Changing a minibinder against a RelE/ParE family toxin

The surface covered by this binder ran from the target's amino terminus across helical side chains, many of them acidic, to a largely nonpolar patch on its strands. The target was a type II toxin-antitoxin system RelE/ParE family toxin from Mobiluncus, and the binder was a three-helix protein of 69 residues. All structures and binding effects described here were computed, not measured.

Target sequence: MFIAPLAERQIDAIYAYLASALLVPETAIEIVDAIEEGILSLEVMPNQGALRKTGAYAGQYRQMFAGRFVIMYWVDDAARTVMVVAVKHTLQDF

Starting design: RRLSARELIYLIAYGNASPKMQLVMRLMLEIMEEEFAEARAAGGAISESEVEDRIIDKSFELYNRIIHQ

Backbone model:
Amino acid sequence: MFIAPLAERQIDAIYAYLASALLVPETAIEIVDAIEEGILSLEVMPNQGALRKTGAYAGQYRQMFAGRFVIMYWVDDAARTVMVVAVKHTLQDF
Amino acid sequence: RRLSARELIYLIAYGNASPKMQLVMRLMLEIMEEEFAEARAAGGAISESEVEDRIIDKSFELYNRIIHQ
């Protein structure tokens, strides 16, 4: 599995926001740990996320939830790998 | 000491990175840097969400071009 640079940046921004702006560093650690455990679970269960149904690449991306955050990724069955491409707050959908 | 989930994820990635995948990861970084630089030059005309969507789409196209060509 791989984490794209954007997804890595977004995870770090989530931690920085929770720790610095909301002043809850212990909660920030717990939330980031849950996101990263969700990502790690994709190594075993890559198809657990729902296929995206809209947009130019419909049917090509999957998404799963970690609390209020969406993990966006695709599965490359031929290469036997997962590419995590984004981690966003759920308010970005719809 | 115990490895964190992030440390485990990077160990798995490092152990599986083909030369083509290493190139993809480097080029994805360049795409991200270029798109954010262009957004800064545009002076806020493009939302961060739109910039991120462009990065995602370009990364997907790049991946398929390199890995599946």

In round 1, changing asparagine 16 to tyrosine and methionine 28 to arginine in the binder had no appreciable effect on predicted binding. Asn16, in a loop, had only grazed the target, and tyrosine found no lasting contact. In helix 2, Arg28 kept methionine's contacts with target Pro5 and Met83 but lost target Trp74. Arginine's hydrocarbon stem may have partly stood in for methionine. Neither change was kept.

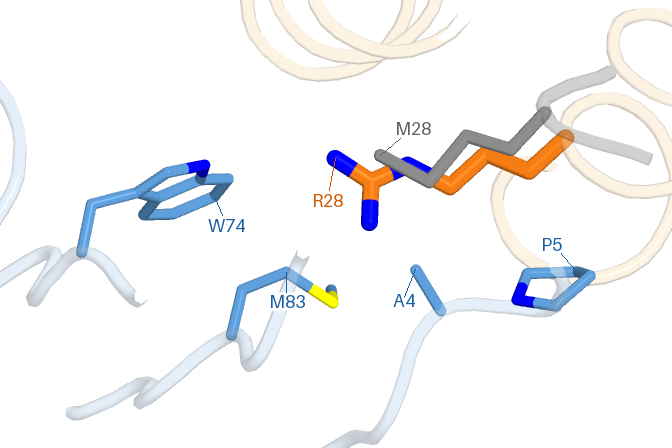
Methionine 28 (gray) to arginine (orange), with target Pro5, Trp74 and Met83 in blue. Only one of the repeated predictions is pictured each time, with dashes for its possible hydrogen bonds; some don't hold up in repeat predictions, and the text doesn't count them.

Round 2 changed methionine 25 to isoleucine; relative to the starting design, predicted binding stayed about the same. The shorter, branched side chain in helix 2 still met target Phe2 but no longer reached target Met83, which binder Met28 also lost. Those contacts seemed dispensable, but methionine stayed.

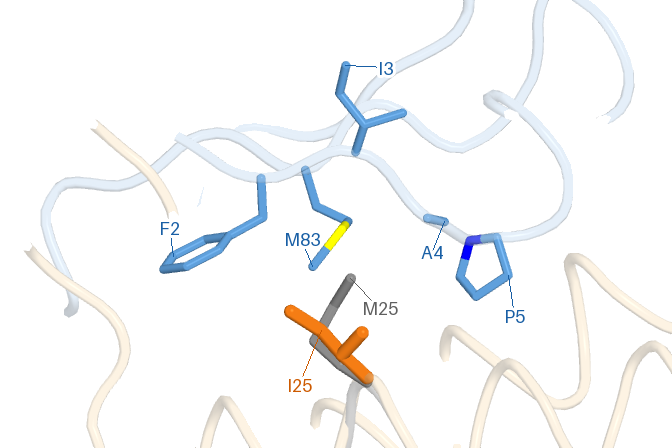
Methionine 25 to isoleucine, with target Phe2, Pro5 and Met83.

In round 3, the leucine 8 to glutamine variant was compared with the starting design, and its computed binding was judged better. Both side chains lay against target Leu40 from helix 1, so the contacts did not explain the gain. A polar amide may have suited a partly exposed position. Gln8 was carried forward.

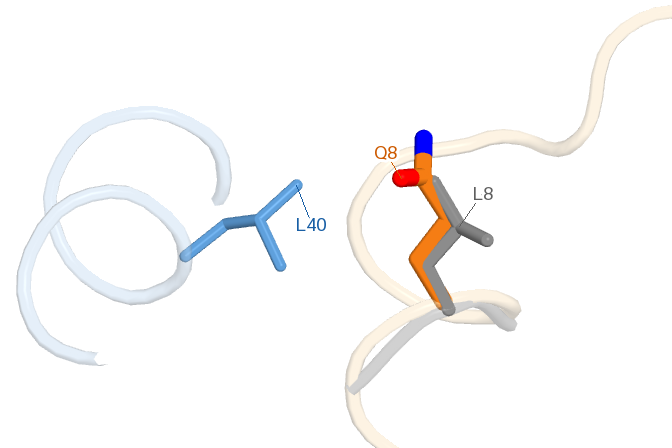
Leucine 8 to glutamine, beside target Leu40.

Given the change of alanine 5 to aspartate, the round 4 variant was expected to bind far less well than the best design so far. Ala5, in helix 1, had nestled against target Glu36 and Glu37, whereas aspartate held no steady contact. Repulsion between carboxylates probably displaced the helix: binder Gln8 left target Leu40, and binder Ile9 left target Met1 and Ile3. Alanine was retained.

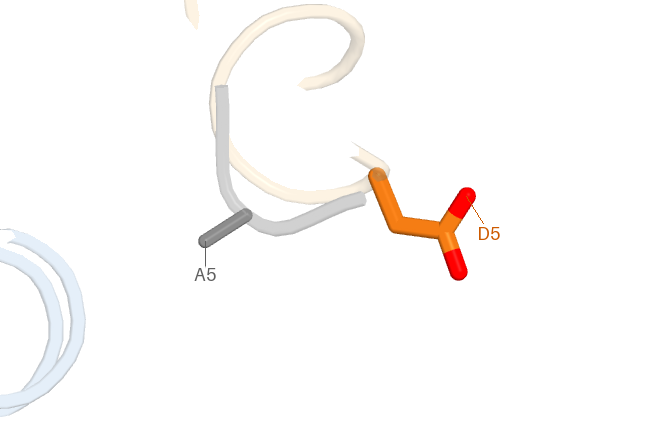
Alanine 5 to aspartate, with the old binder laid onto the new pose and no target residue near enough to draw.

In round 5, changing isoleucine 9 to serine and phenylalanine 36 to lysine greatly reduced predicted affinity. In helix 1, Ile9 had touched target Met1, Ile3, Ile39 and Leu40; serine offered only a hydrogen bond to target Glu43. In helix 2, Phe36 had covered target Leu6 and Arg9, while lysine brought a positive charge near that arginine. Lost nonpolar burial, repulsion or both could have been responsible, and the pair was dropped.

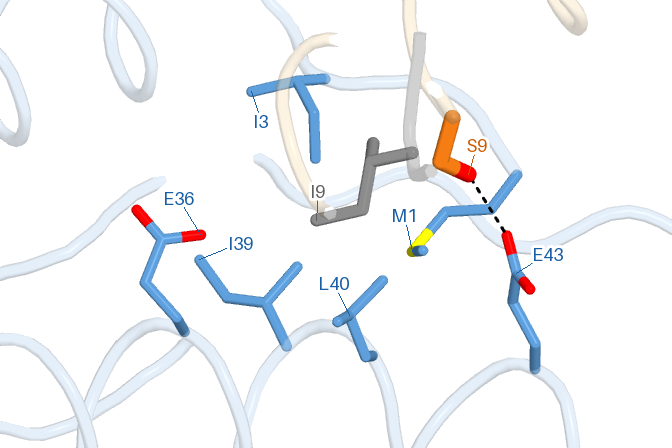
Isoleucine 9 to serine, with target Met1, Ile3, Ile39, Leu40 and Glu43.

Changing tyrosine 10 to glutamine in round 6 was predicted to make binding neither tighter nor looser. The tyrosine, in helix 1, had formed a hydrogen bond with target Glu8, and glutamine made no stable contact. Such a bond may be worth little when water can replace it. Tyr10 remained.

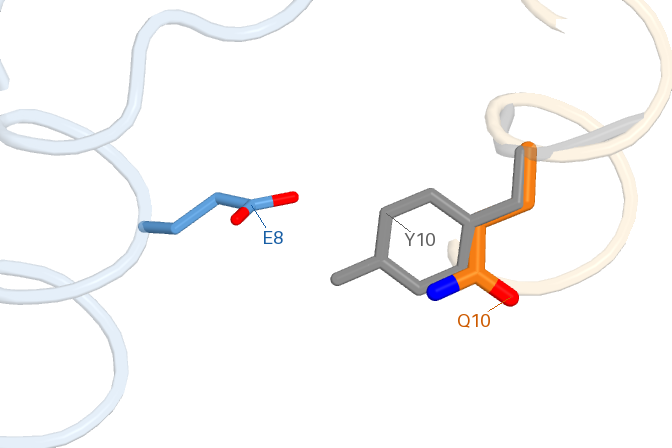
Tyrosine 10 to glutamine, beside target Glu8.

When introduced together in round 7, arginine 6 to valine and tyrosine 63 to alanine severely impaired modelled binding. In helix 1, valine traded salt bridges with target Asp12 and Glu36 for packing against target Ile3, Ile11 and Glu36. In helix 3, alanine still touched target Trp74 but lost target Met83 and the hydrogen bond to target Asp76. Either change could have been costly, and neither was kept.

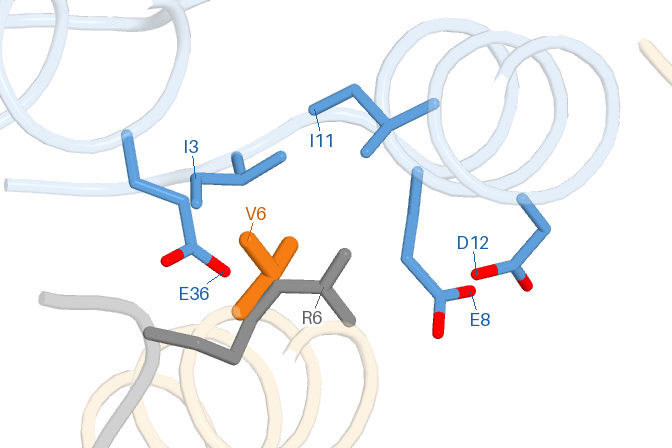
Arginine 6 to valine, with target Ile3, Ile11, Asp12 and Glu36.

Round 8 changed aspartate 57 to glutamate; predicted binding remained level with the best design so far. The extra methylene let this helix 3 residue rest against target Tyr57, which aspartate had only brushed. Closer contact brought no evident benefit, and Asp57 stayed.

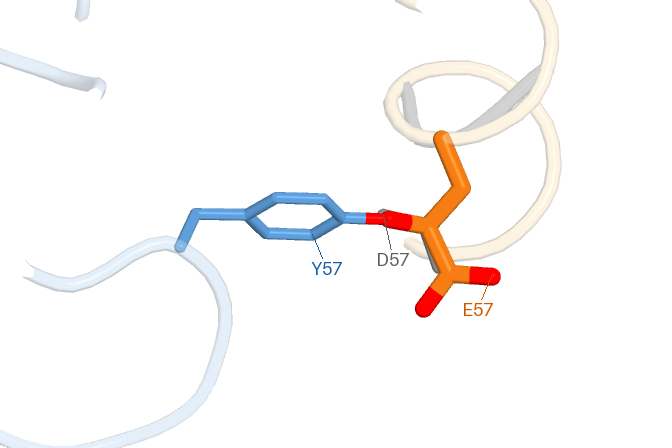
Aspartate 57 to glutamate, beside target Tyr57.

The round 9 variant combined alanine 13 to serine with phenylalanine 60 to tryptophan, and its computed binding was judged about equivalent. Ser13, in helix 1, stayed against target Phe2 and added a hydrogen bond to the backbone of target Met1. Trp60, in helix 3, met target Gln60, Tyr61 and Trp74 as phenylalanine had. A small residue stayed small and a ring stayed aromatic, which may explain the tolerance. Neither was adopted.

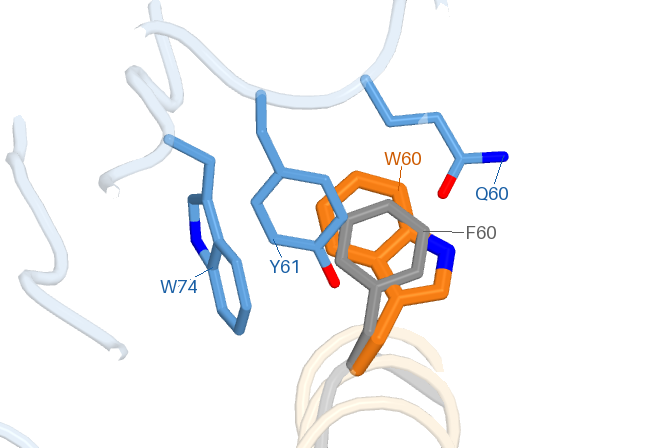
Phenylalanine 60 to tryptophan, with target Gln60, Tyr61 and Trp74.

Given isoleucine 12 to lysine and glutamate 52 to tyrosine, the round 10 variant was expected to fall short of the best design so far. In helix 1, lysine lost isoleucine's contact with target Glu43 despite their opposite charges. In helix 3, tyrosine remained against target Leu6 but gave up a hydrogen bond to target Gln10 and a salt bridge to target Lys88. Losing the carboxylate plausibly contributed, though its effect was not isolated. Both changes were discarded.

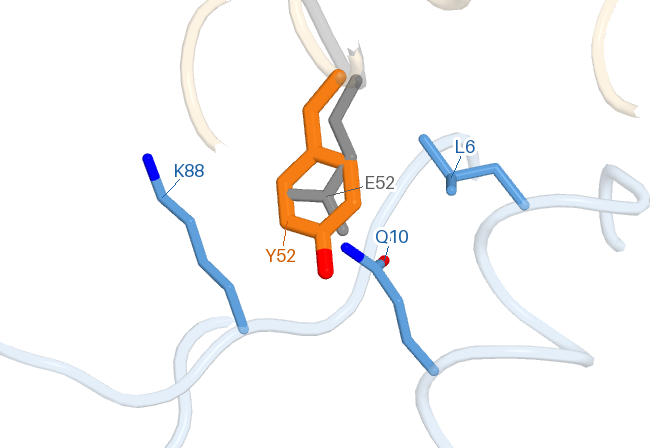
Glutamate 52 to tyrosine, with target Leu6, Gln10 and Lys88.

In round 11, changing alanine 17 to isoleucine and methionine 32 to glutamine enhanced predicted affinity. Loop residue 17 touched target Phe2 before and after, but isoleucine offered more nonpolar surface. In helix 2, Met32 had lain against target Pro5, Leu6 and Arg9; glutamine kept the proline contact and formed a hydrogen bond with the leucine's backbone. The gain could have come from either change, and both were carried forward alongside Gln8.

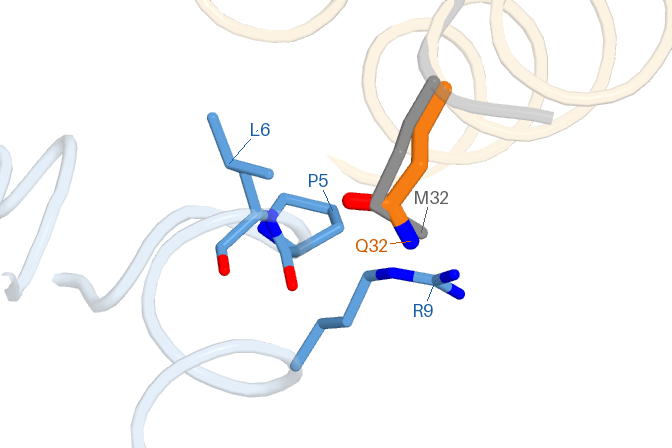
Methionine 32 to glutamine, with target Pro5, Leu6 and Arg9.

Phenylalanine 36 to methionine and isoleucine 56 to methionine, in round 12, were predicted to make a looser binder. Met36 kept target Arg9 but lost target Leu6. In helix 3, Met56 kept target Leu6 and Met72 and reached target Ala86, but left target Tyr57 and Tyr61. Flexible methionines may have filled these spaces less snugly than a ring and a branched chain. The pair was set aside.

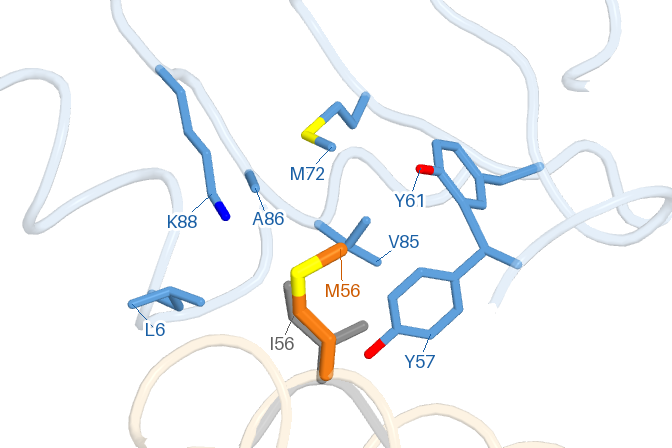
Isoleucine 56 to methionine, with target Leu6, Tyr57, Tyr61, Met72 and Ala86.

When introduced alone in round 13, tyrosine 63 to tryptophan impaired predicted binding. Tryptophan preserved the contacts with target Trp74, Asp76 and Met83, including a hydrogen bond to the aspartate, and added target Thr81. Binder His68, however, no longer leaned on target Asp76. The larger ring may have crowded the site, but the contacts gave no clear explanation. Tyr63 was retained.

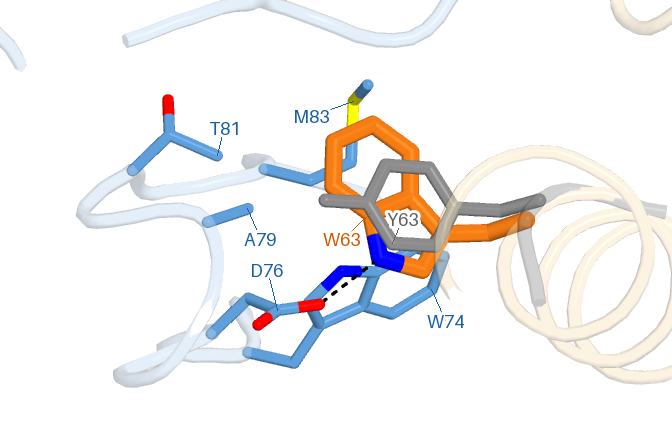
Tyrosine 63 to tryptophan, with target Trp74, Asp76, Thr81 and Met83.

Round 14 changed alanine 5 to proline; modelled binding was essentially unchanged. Proline kept alanine's contacts with target Glu36 and Glu37 and added target Asp33. It is compact and often tolerated near the start of a helix, and its neutrality here supported charge as the likely problem with aspartate. Ala5 stayed.

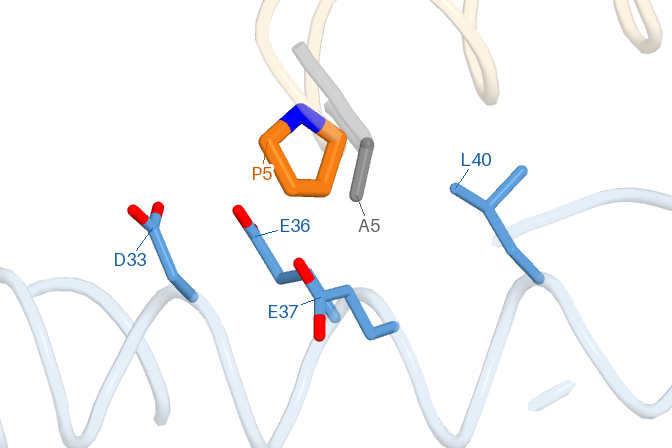
Alanine 5 to proline, with target Asp33, Glu36, Glu37 and Leu40.

In round 15, the alanine 13 to leucine variant was compared with the best design so far, and its computed binding was judged far worse. Alanine had sat against target Phe2, but leucine found no steady partner, and binder Met25 lost that ring too. Since serine had been accommodated, leucine was probably too bulky for the space. It was not kept.

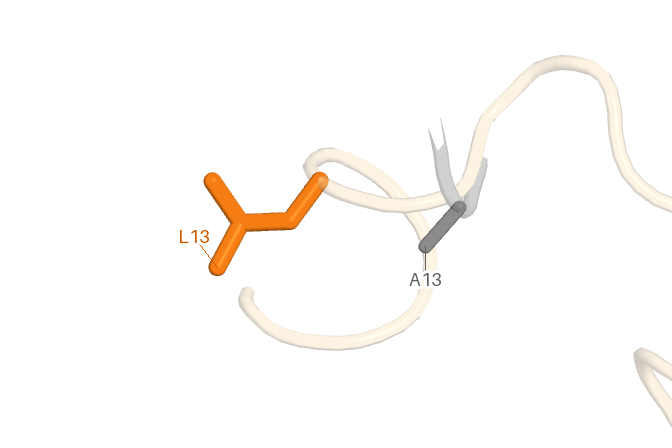
Alanine 13 to leucine, with the old binder laid onto the new pose and no target residue within drawing range.

Given glutamine 32 to serine and glutamate 52 to glutamine, the round 16 variant was expected to bind far more weakly. It could not be placed reliably on the target, so its contacts were unknown. Serine may have been too short to reach the backbone of target Leu6, and neutral glutamine could not have preserved the salt bridge to target Lys88, but the cause remained conjecture. Both changes were dropped.

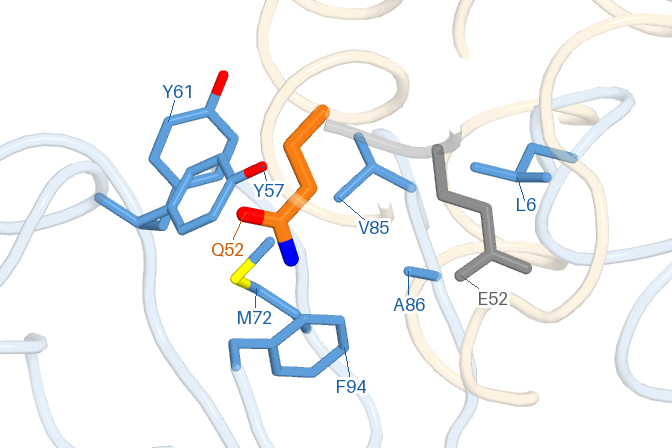
Glutamate 52 to glutamine, with the variant laid onto the earlier design's pose near target Leu6, Tyr57, Tyr61 and Met72.

In round 17, changing leucine 29 to glutamate and tyrosine 63 to isoleucine sharply reduced predicted affinity. Glu29, in helix 2, still touched target Pro5 but set a charge against that nonpolar ring. Ile63, like alanine earlier, kept target Trp74 and lost target Asp76 and Met83. Binder Ala13 and Met25 also parted from target Phe2. The loss could not be assigned to one change, and neither was kept.

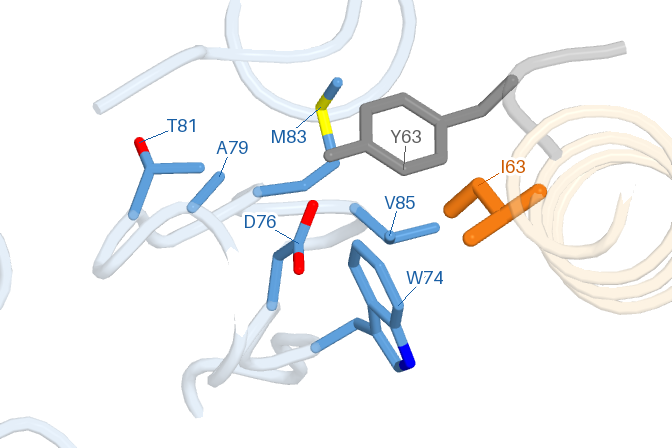
Tyrosine 63 to isoleucine, with target Trp74, Asp76 and Met83.

The best design overall came from round 11 and carried leucine 8 to glutamine, alanine 17 to isoleucine and methionine 32 to glutamine. It was predicted to bind better than the starting design, with a confidently modelled interface.

Final design: RRLSAREQIYLIAYGNISPKMQLVMRLMLEIQEEEFAEARAAGGAISESEVEDRIIDKSFELYNRIIHQ

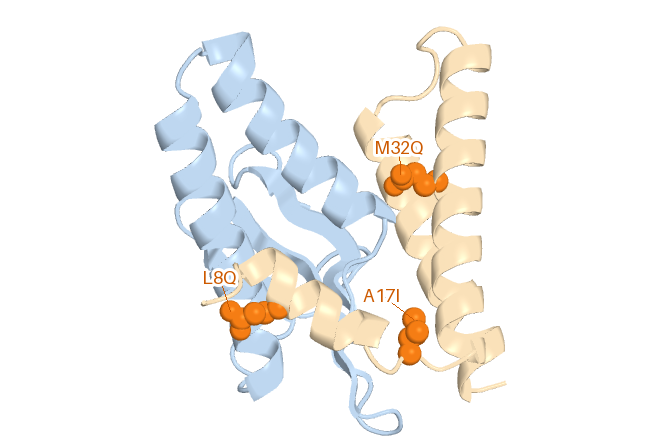
The final complex, with the target pale blue, the binder pale orange and the side chains that differ from the start as orange spheres.

Along binder helix 1, the predictions favored a compact, uncharged residue at position 5 beside the target's glutamates, glutamine over leucine at 8, and a small residue at 13 against target Phe2. Paired changes suggested, less firmly, arginine at 6 for target Asp12 and Glu36, and a substantial nonpolar side chain at 9. Isoleucine at 17 and glutamine at 32 were favored together.

Elsewhere in the binder, the predictions favored tyrosine at 63, spanning target Trp74, Asp76 and Met83. Again from paired changes, they pointed to phenylalanine at 36 and isoleucine at 56 around target Leu6, and glutamate at 52 facing target Gln10 and Lys88. Binder positions 10, 16, 25, 28, 57 and 60 tolerated the alternatives tried. The predictions argued against setting like charges together, adding bulk at 13 or 63, stripping away nonpolar packing or salt bridges at the sensitive positions, and assuming that an extra contact means tighter binding.